# Side-chain preferences of a nanobody against a LURP-one-related protein

The surface covered by the binder combines a short helical segment, neighbouring strands and their connecting loops, and mixes hydrophobic with polar side chains. It belongs to a LURP-one-related family protein from Bacillota, possibly a single domain of it. All structures and binding changes below come from a computer model, not from measurement.

Target sequence: MKKLFIKQKVFKITDHYPITDENQETIYQVDQDFKLIGNTVRVSDKYGSELFVVSKEVFTLLPRFVVRFANGNEVVLKSRFTLFNKEIDIDPDGLKLFLKGDFFDHNFSLYENNTQIGSITEEYFTWGDTFVLTINDESKQDLIVAIMIAVDCIKDDQEKRR

Starting nanobody: QVQLVESGGGLVQPGGSLRLSCAASRSNISLDAPGWYRQAPGKERESVASHISPDSTYYADSVKGRFTISRDNAKNTVYLQMNSLKPEDTAVYYCTTVDPERERLSWGQGTQVTVSS

Structure prediction before any mutation:
């Protein structure tokens, strides 16, 4: 189990923010590139080497995101967020994930079947409020971070639509 | 409210260098996650460089290896060293810092950089 940290005061205020470990050492550099069409979020290590890119597909009925990893692998996150269903389908893996909790308040858990693979919570520290990502399945760390970014983009689209 | 003042812009030939400076208006206000943006005529404003954290700095692909962001905490000033300038670098350059009270970036008024022979 691993924890990653995002300071709330820079999150969504700057186009660029770090995701750190408990020692405030940068694990991911997140760089947002919002355009009129085809928004992109690039994720690199602290030296600027690309790890993966999350791109929102345009003109889709439900939100879809393509995650392209540095090794060339690519997955598609297909959200099925409805009143009764908070699922993300992952192609081509066929993986189905379920969100439990309140993703509008950055307080939710991510499940593969009945197994929690990750979560996000808000915690208070002396330096300010912080979002804490708990990575239960460390083999899926990059994927879990990509999903958090994608879910947050869905929230932004809903809040910015007028 | 934080007010930012840029300086160091001007006209320069291709291949030349300029150093932009940005200072906060009050000495007791630290720059928080300072950065530089630019906007060329007819283009959207873009992020050029940001001091994301003590161990992480962002640079746009178009300026990597040519531009360097730095800061002097004693002077509460952030700099953008621009080397090997190209006509494509012509833009108004803005410095920024986080404004936690307003939950947004604070922007300077901008300084013009023109790269032309």
């Amino acid at each position: 189990m691993k924890k990653l940290f995002i300071k709330q005061k820079v999150f969504k205020i700057t186009d660029h923010y770090p995701i750190t470990d408990e020692n405030q050492e940068t694990i991911y550099q997140v760089d947002q590139d919002f355009k009129l069409i085809g928004n992109t979020v690039r994720v690199s290590d602290k030296y600027g080497s690309e790890l993966f890119v999350v791109s929102k597909e345009v003109f889709t009925l439900l939100p879809r995101f393509v995650v392209r990893f540095a090794n060339g692998n690519e997955v598609v996150l297909k959200s099925r967020f409805t009143l009764f269903n908070k699922e993300i389908d992952i192609d081509p893996d066929g993986l189905k994930l379920f969100l439990k909790g309140d993703f509008f308040d950055h307080n939710f858990s991510l499940y593969e079947n009945n197994t929690q693979i990750g979560s996000i919570t808000e915690e208070y520290f002396t330096w300010g409020d912080t979002f804490v990502l708990t990575i239960n399945d460390e083999s899926k760390q990059d994927l879990i971070v990509a999903i958090m970014i994608a879910v947050d983009c869905i929230k932004d689209d809903q809040e910015k639509r007028r | 409210q934080v007010q930012l003042v840029e300086s160091g812009g001007g006209l320069v030939q291709p291949g030349g260098s300029l150093r932009l400076s940005c200072a906060a208006s009050r000495s007791n206000i630290s720059l928080d996650a300072p950065g530089w943006y630019r906007q060329a005529p007819g283009k959207e404003r873009e992020s050029v460089a940001s001091h994301i954290s003590p161990d992480s700095t962002y640079y746009a692909d178009s300026v990597k290896g040519r531009f360097t962001i730095s800061r002097d905490n004693a002077k509460n000033t952030v700099y953008l060293q621009m080397n090997s300038l190209k006509p494509e670098d012509t833009a108004v350059y803005y410095c920024t810092t986080v404004d936690p009270e307003r939950e947004r970036l604070s922007w300077g008024q901008g300084t013009q950089v023109t790269v032309s022979s």

Residues are numbered sequentially along each chain, not by an antibody scheme. Mutations are always in the binder, and each design is built on and compared with the reference, the best design so far.

## 1. p.Asp32Asn

The mutation p.Asp32Asn is predicted to be unfavorable for binding. In CDR1, Asp32 forms a salt bridge with target Lys9, which the similarly sized but neutral asparagine only grazes. The lost charge pairing probably explains the decline.

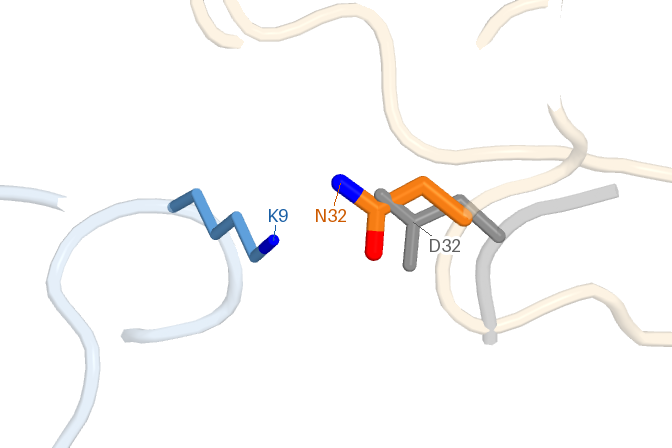
The p.Asp32Asn site beside target Lys9, with the old side chain gray, the new one orange and target residues blue. The close-ups each come from a single predicted structure, whose polar contacts are dashed; the text goes by what most predictions agree on, which may be fewer bonds.

## 2. p.Asp32Glu + p.Ile52Lys

This pair yields a binder expected to grip the target less firmly. No reliable pose emerges. Glutamate keeps the charge at position 32 but lengthens its reach. Lysine brings a charge, possibly costly to bury, to where CDR2 residue Ile52 rests against target His16, Tyr17, Pro18 and Gln29.

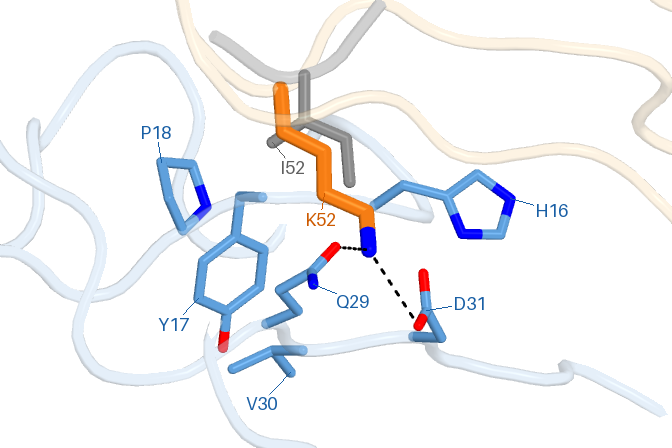
The p.Ile52Lys site with target His16, Tyr17, Pro18 and Gln29.

## 3. p.Ile29Phe + p.Ser53Gly

Predicted binding of this variant is impaired. Position 29 in CDR1 makes no lasting target contact with either side chain. In CDR2, glycine gives up the hydrogen bond from Ser53 to target Thr26, the more visible cost, although an effect of phenylalanine on loop shape remains possible.

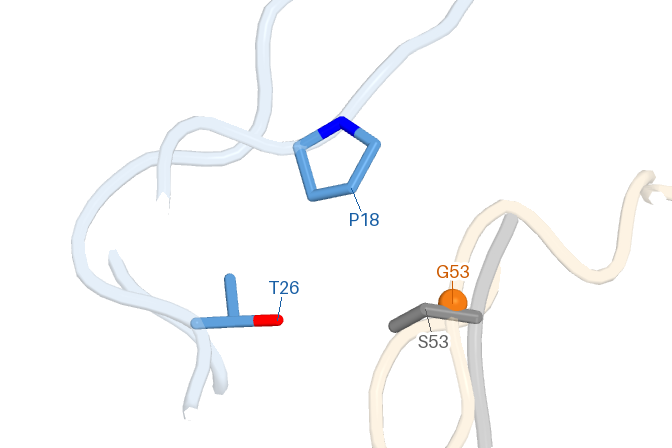
The p.Ser53Gly site with target Pro18 and Thr26.

## 4. p.Thr57Ser + p.Leu105Asp

Together these mutations seem, in the model, to hurt binding severely. The complex cannot be placed with confidence. Thr57 in CDR2 only brushes target Gln29, whereas Leu105 in CDR3 lies against target Ile13, a hydrophobic partner poorly suited to a carboxylate.

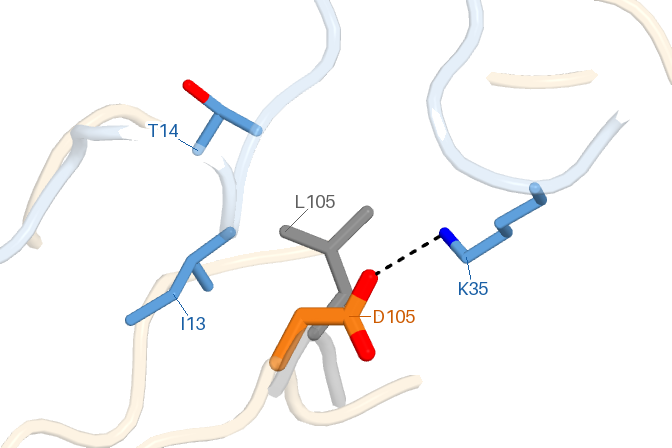
The p.Leu105Asp site with target Ile13, Thr14 and Lys35.

## 5. p.Asp55Gln + p.Tyr58Thr

This form of the binder is predicted to grip far less tightly. Its pose is uncertain, and both mutations alter well-connected CDR2 residues. Asp55 hydrogen-bonds to the backbone and side chain of target Thr26, while Tyr58 covers target His16 and Asp31. Glutamine may be too long for the first role and threonine too small for the second.

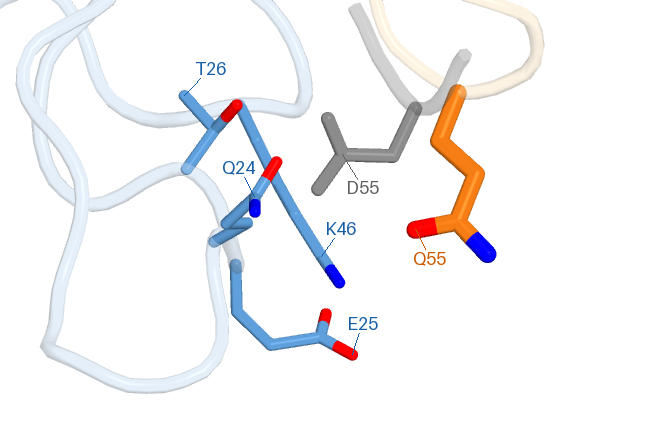
The p.Asp55Gln variant overlaid on the reference pose, near target Glu25, Thr26 and Lys46.

## 6. p.Ser56Phe + p.Val98Asn

The computed verdict on this pair is a large loss. No dependable pose is found. Ser56 in CDR2 sits against target Thr26 and hydrogen-bonds to target Gln29, a bond that bulky phenylalanine cannot supply. Asparagine makes CDR3 position 98 polar where valine meets target Ile13. Either could be responsible.

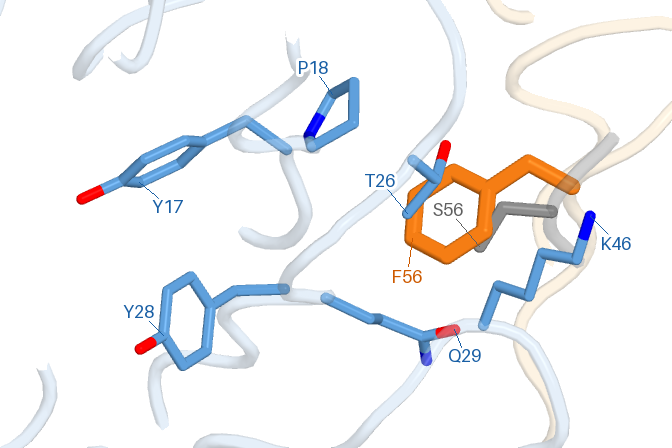
The p.Ser56Phe variant overlaid on the reference pose, near target Thr26, Gln29 and Lys46.

## 7. p.Ser53Arg

The predicted effect of p.Ser53Arg is unfavorable. The pose becomes unreliable once a long cation replaces the serine bonded to target Thr26. Taken with design 3, this suggests that the site prefers a small polar group.

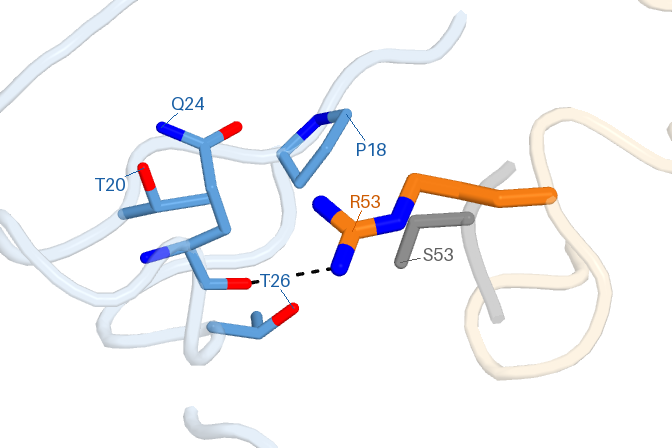
The p.Ser53Arg site with target Pro18, Gln24 and Thr26.

## 8. p.Thr57Ser

On its own, p.Thr57Ser yields a binder modelled to grip more firmly. Serine, like threonine, only brushes target Gln29, so the contacts do not explain the gain. The result does implicate p.Leu105Asp in the loss of design 4. This design becomes the reference, in which Asp55 also forms a salt bridge with target Lys46 and Ser53 meets target Pro18.

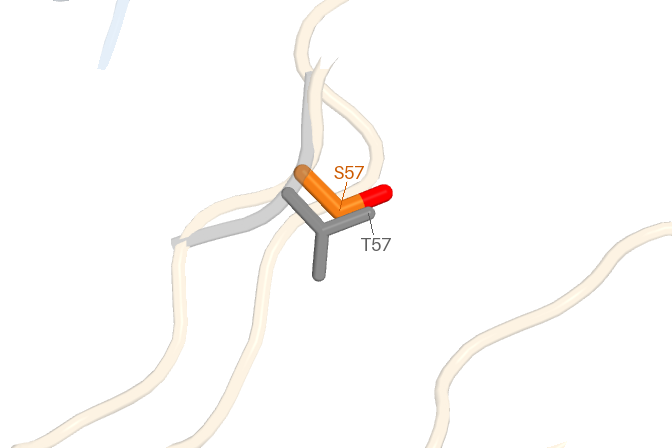
The p.Thr57Ser site, with no target residue near enough to draw.

## 9. p.Asp55Thr + p.Leu105Thr

In predicted binding, this variant is greatly impaired. Thr55 loses the bonds to target Thr26 and Lys46, and only skims target Glu25. Thr105 scarcely reaches target Ile13. Binder Val98 also leaves Ile13 and binder Ser53 leaves target Pro18, so polar and hydrophobic contacts weaken together.

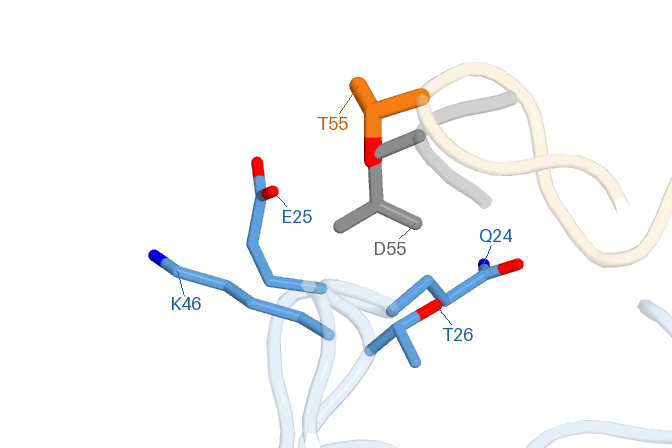
The p.Asp55Thr site with target Glu25, Thr26 and Lys46.

## 10. p.Ser50Thr + p.Ser53Gly

This combination appears to hurt computed binding. At CDR2 position 50, threonine keeps the contact with target His16, but Gly53 loses both target Pro18 and Thr26. The parallel with design 3 points to the missing Ser53 side chain, though glycine is not tested alone.

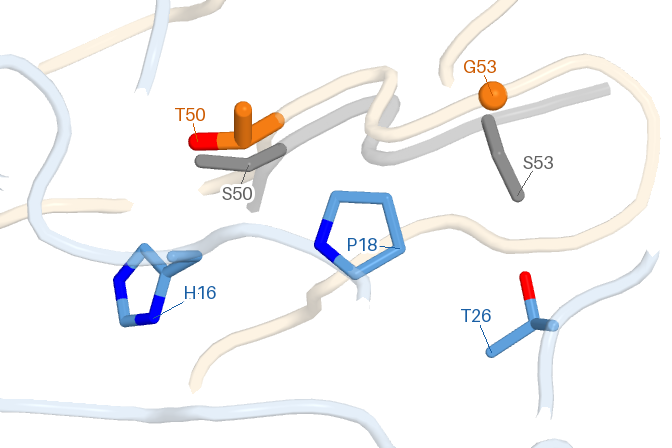
The p.Ser50Thr and p.Ser53Gly sites with target His16, Pro18 and Thr26.

## 11. p.Ala33Met + p.Tyr58Trp

This form is expected to grip the target more tightly. Ala33 in CDR1 hardly reaches target Val10 and Thr14, whereas methionine extends onto target Val10, Tyr17 and Pro18. Trp58 still covers target His16 and Asp31 and adds a hydrogen bond to Asp31, presumably through its indole NH. Either may contribute.

Elsewhere, the binder's Ser57 backbone bonds to target Gln29 and Asp55 settles against target Lys46. Binder Asp32, Ile52 and Val98 lose packing with target Lys9, Tyr17 and Ile13, respectively. Both mutations enter the reference.

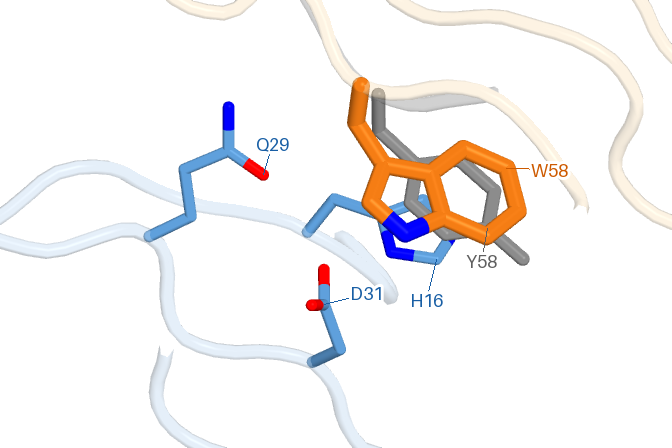
The p.Tyr58Trp site with target His16, Gln29 and Asp31.

## 12. p.Ser50Tyr + p.Glu103Ser

The model registers a large loss for this pair. It finds no convincing pose. Glu103 in CDR3 has only marginal contact with target Ile13, while Ser50 lies directly against target His16. Crowding by the tyrosine ring is a plausible but unconfirmed cause.

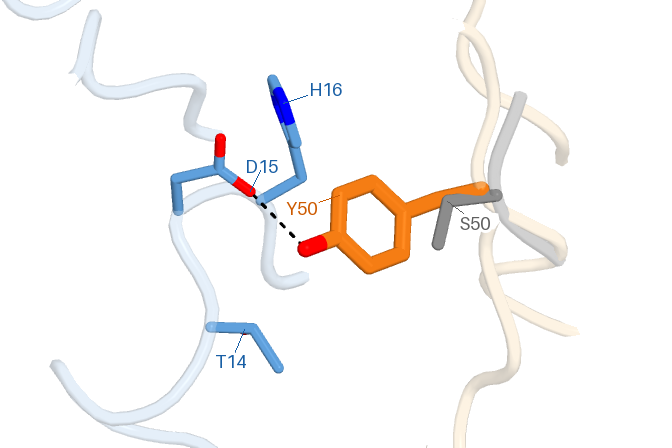
The p.Ser50Tyr site with target Thr14, Asp15 and His16.

## 13. p.Asp55Gly + p.Ser57Asn

These mutations are predicted to be strongly unfavorable. Gly55 abandons target Glu25, Thr26 and Lys46, and Asn57 loses the backbone bond to target Gln29. Binder residues 52, 53 and 56 also shed contacts, suggesting that CDR2 loosens. New packing of binder Tyr37 with target Asp15, and of binder Ile52 with target Tyr17, does not compensate.

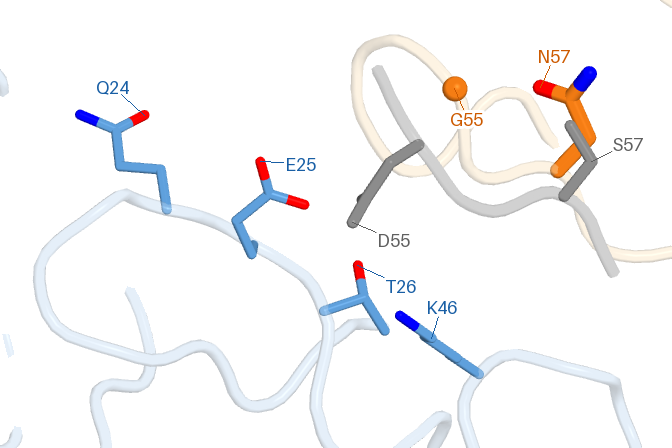
The p.Asp55Gly + p.Ser57Asn design near target Glu25, Thr26 and Lys46.

## 14. p.Ile52Leu + p.Arg102Glu

This pair yields a binder predicted to hold the target more firmly. Leucine keeps target His16, Pro18 and Gln29 and regains Tyr17, perhaps because it branches farther from the backbone. Position 102 in CDR3 makes no persistent contact, although its charge reversal could act indirectly.

Binder Asp61 gains a salt bridge with target Arg42, Ser56 meets target Lys46, and Val98 meets target Lys9. The binder's Asp32 salt bridge to Lys9 disappears, as does packing of Ser53 with target Pro18 and of Asp55 with Lys46. Both mutations are carried forward.

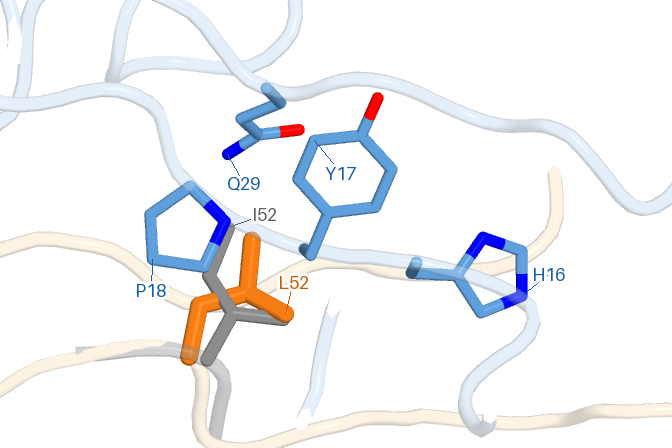
The p.Ile52Leu site with target His16, Tyr17, Pro18 and Gln29.

## 15. p.Val98Ala + p.Glu103Ile

Modelled binding is impaired in this variant. Ile103 gains hydrophobic contact with target Ile13, but the shortened Ala98 largely withdraws from target Lys9. The new contact apparently fails to repay the old one.

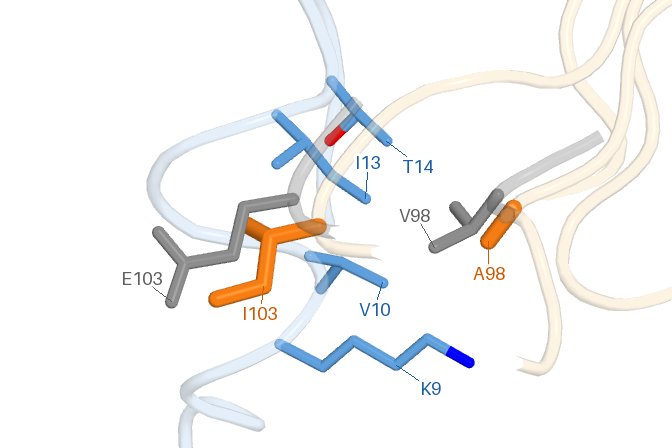
The p.Val98Ala and p.Glu103Ile sites with target Lys9, Val10 and Ile13.

## 16. p.Ser56Gly

The mutation p.Ser56Gly seems to hurt predicted binding greatly. Serine fits against target Thr26 and Lys46 and hydrogen-bonds to Gln29 and the Lys46 backbone, whereas glycine retains only glancing contact. Binder Asp55 also ends up near the like-charged target Glu25. The small hydroxyl side chain probably holds this part of CDR2 in register.

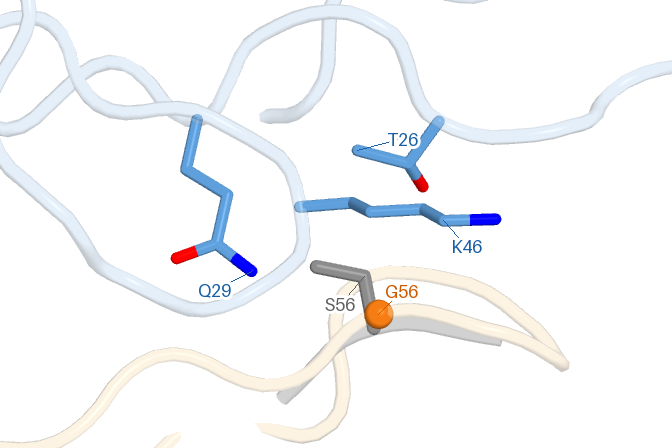
The p.Ser56Gly site with target Thr26, Gln29 and Lys46.

## 17. p.Met33Leu + p.Pro100Trp

This form is expected to grip about as tightly as the reference. Leu33 keeps target Pro18 but loses Val10, Thr14 and Tyr17. In CDR3, Trp100 trades a backbone bond to target Lys9 for packing against target Lys7, Val10 and Ile13.

Binder Asp32 pairs with Lys7 and Ser50 meets target His16, but Asp55 loses a bond to target Thr26 and nears Glu25. The Asp61 salt bridge and Val98 contact also go. Gains and losses may cancel, and the reference stands.

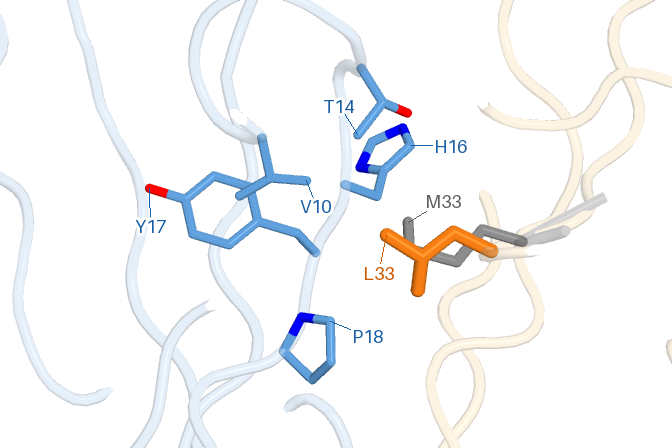
The p.Met33Leu site with target Val10, Thr14, Tyr17 and Pro18.

## What the target favors

The best design is design 14, carrying p.Ala33Met + p.Ile52Leu + p.Thr57Ser + p.Tyr58Trp + p.Arg102Glu. Its interface is modelled with confidence, and its predicted binding is far better than that of the starting nanobody.

Final sequence: QVQLVESGGGLVQPGGSLRLSCAASRSNISLDMPGWYRQAPGKERESVASHLSPDSSWYADSVKGRFTISRDNAKNTVYLQMNSLKPEDTAVYYCTTVDPEEERLSWGQGTQVTVSS

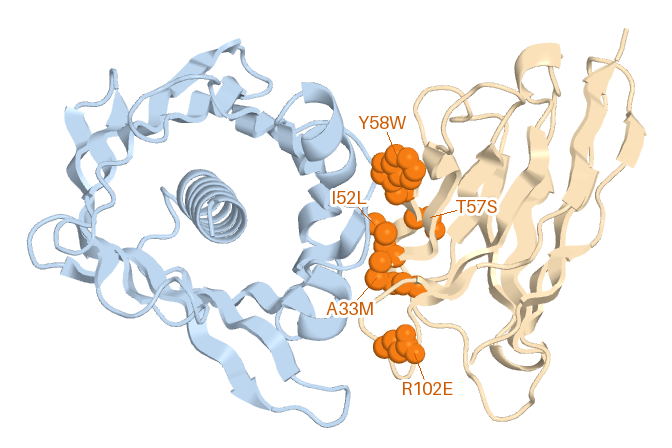
The final complex, with the target pale blue, the binder pale orange and side chains differing from the start as orange spheres.

The predictions favor an interface carried mainly by CDR2. Short polar side chains suit target Thr26, Gln29 and Lys46: serine at binder positions 53, 56 and 57, and aspartate at 55. Ser53 and Ser56 each have support from a single mutation, while every replacement of Asp55 accompanies a large loss, always alongside another change.

Larger side chains suit the adjoining patch, with binder Met33 and Leu52 over target Tyr17 and Pro18, and Trp58 over target His16 and Asp31. None of these is tested alone. At the edges, binder Val98 and the CDR3 backbone hold target Lys9, while framework Tyr37, Ser47, Asp61 and Lys64 bond to target Asp15, His16, Arg42 and Gly48, respectively.

The predictions argue against glycine at binder positions 53, 55 and 56, bulk at 50, 53 and 56, lysine at 52, and smaller or more polar residues at 98 and 105. Many of these cautions rest on paired mutations, but together they favor keeping the small hydrogen-bonding residues of CDR2 and adding hydrophobic surface only where the target leaves room.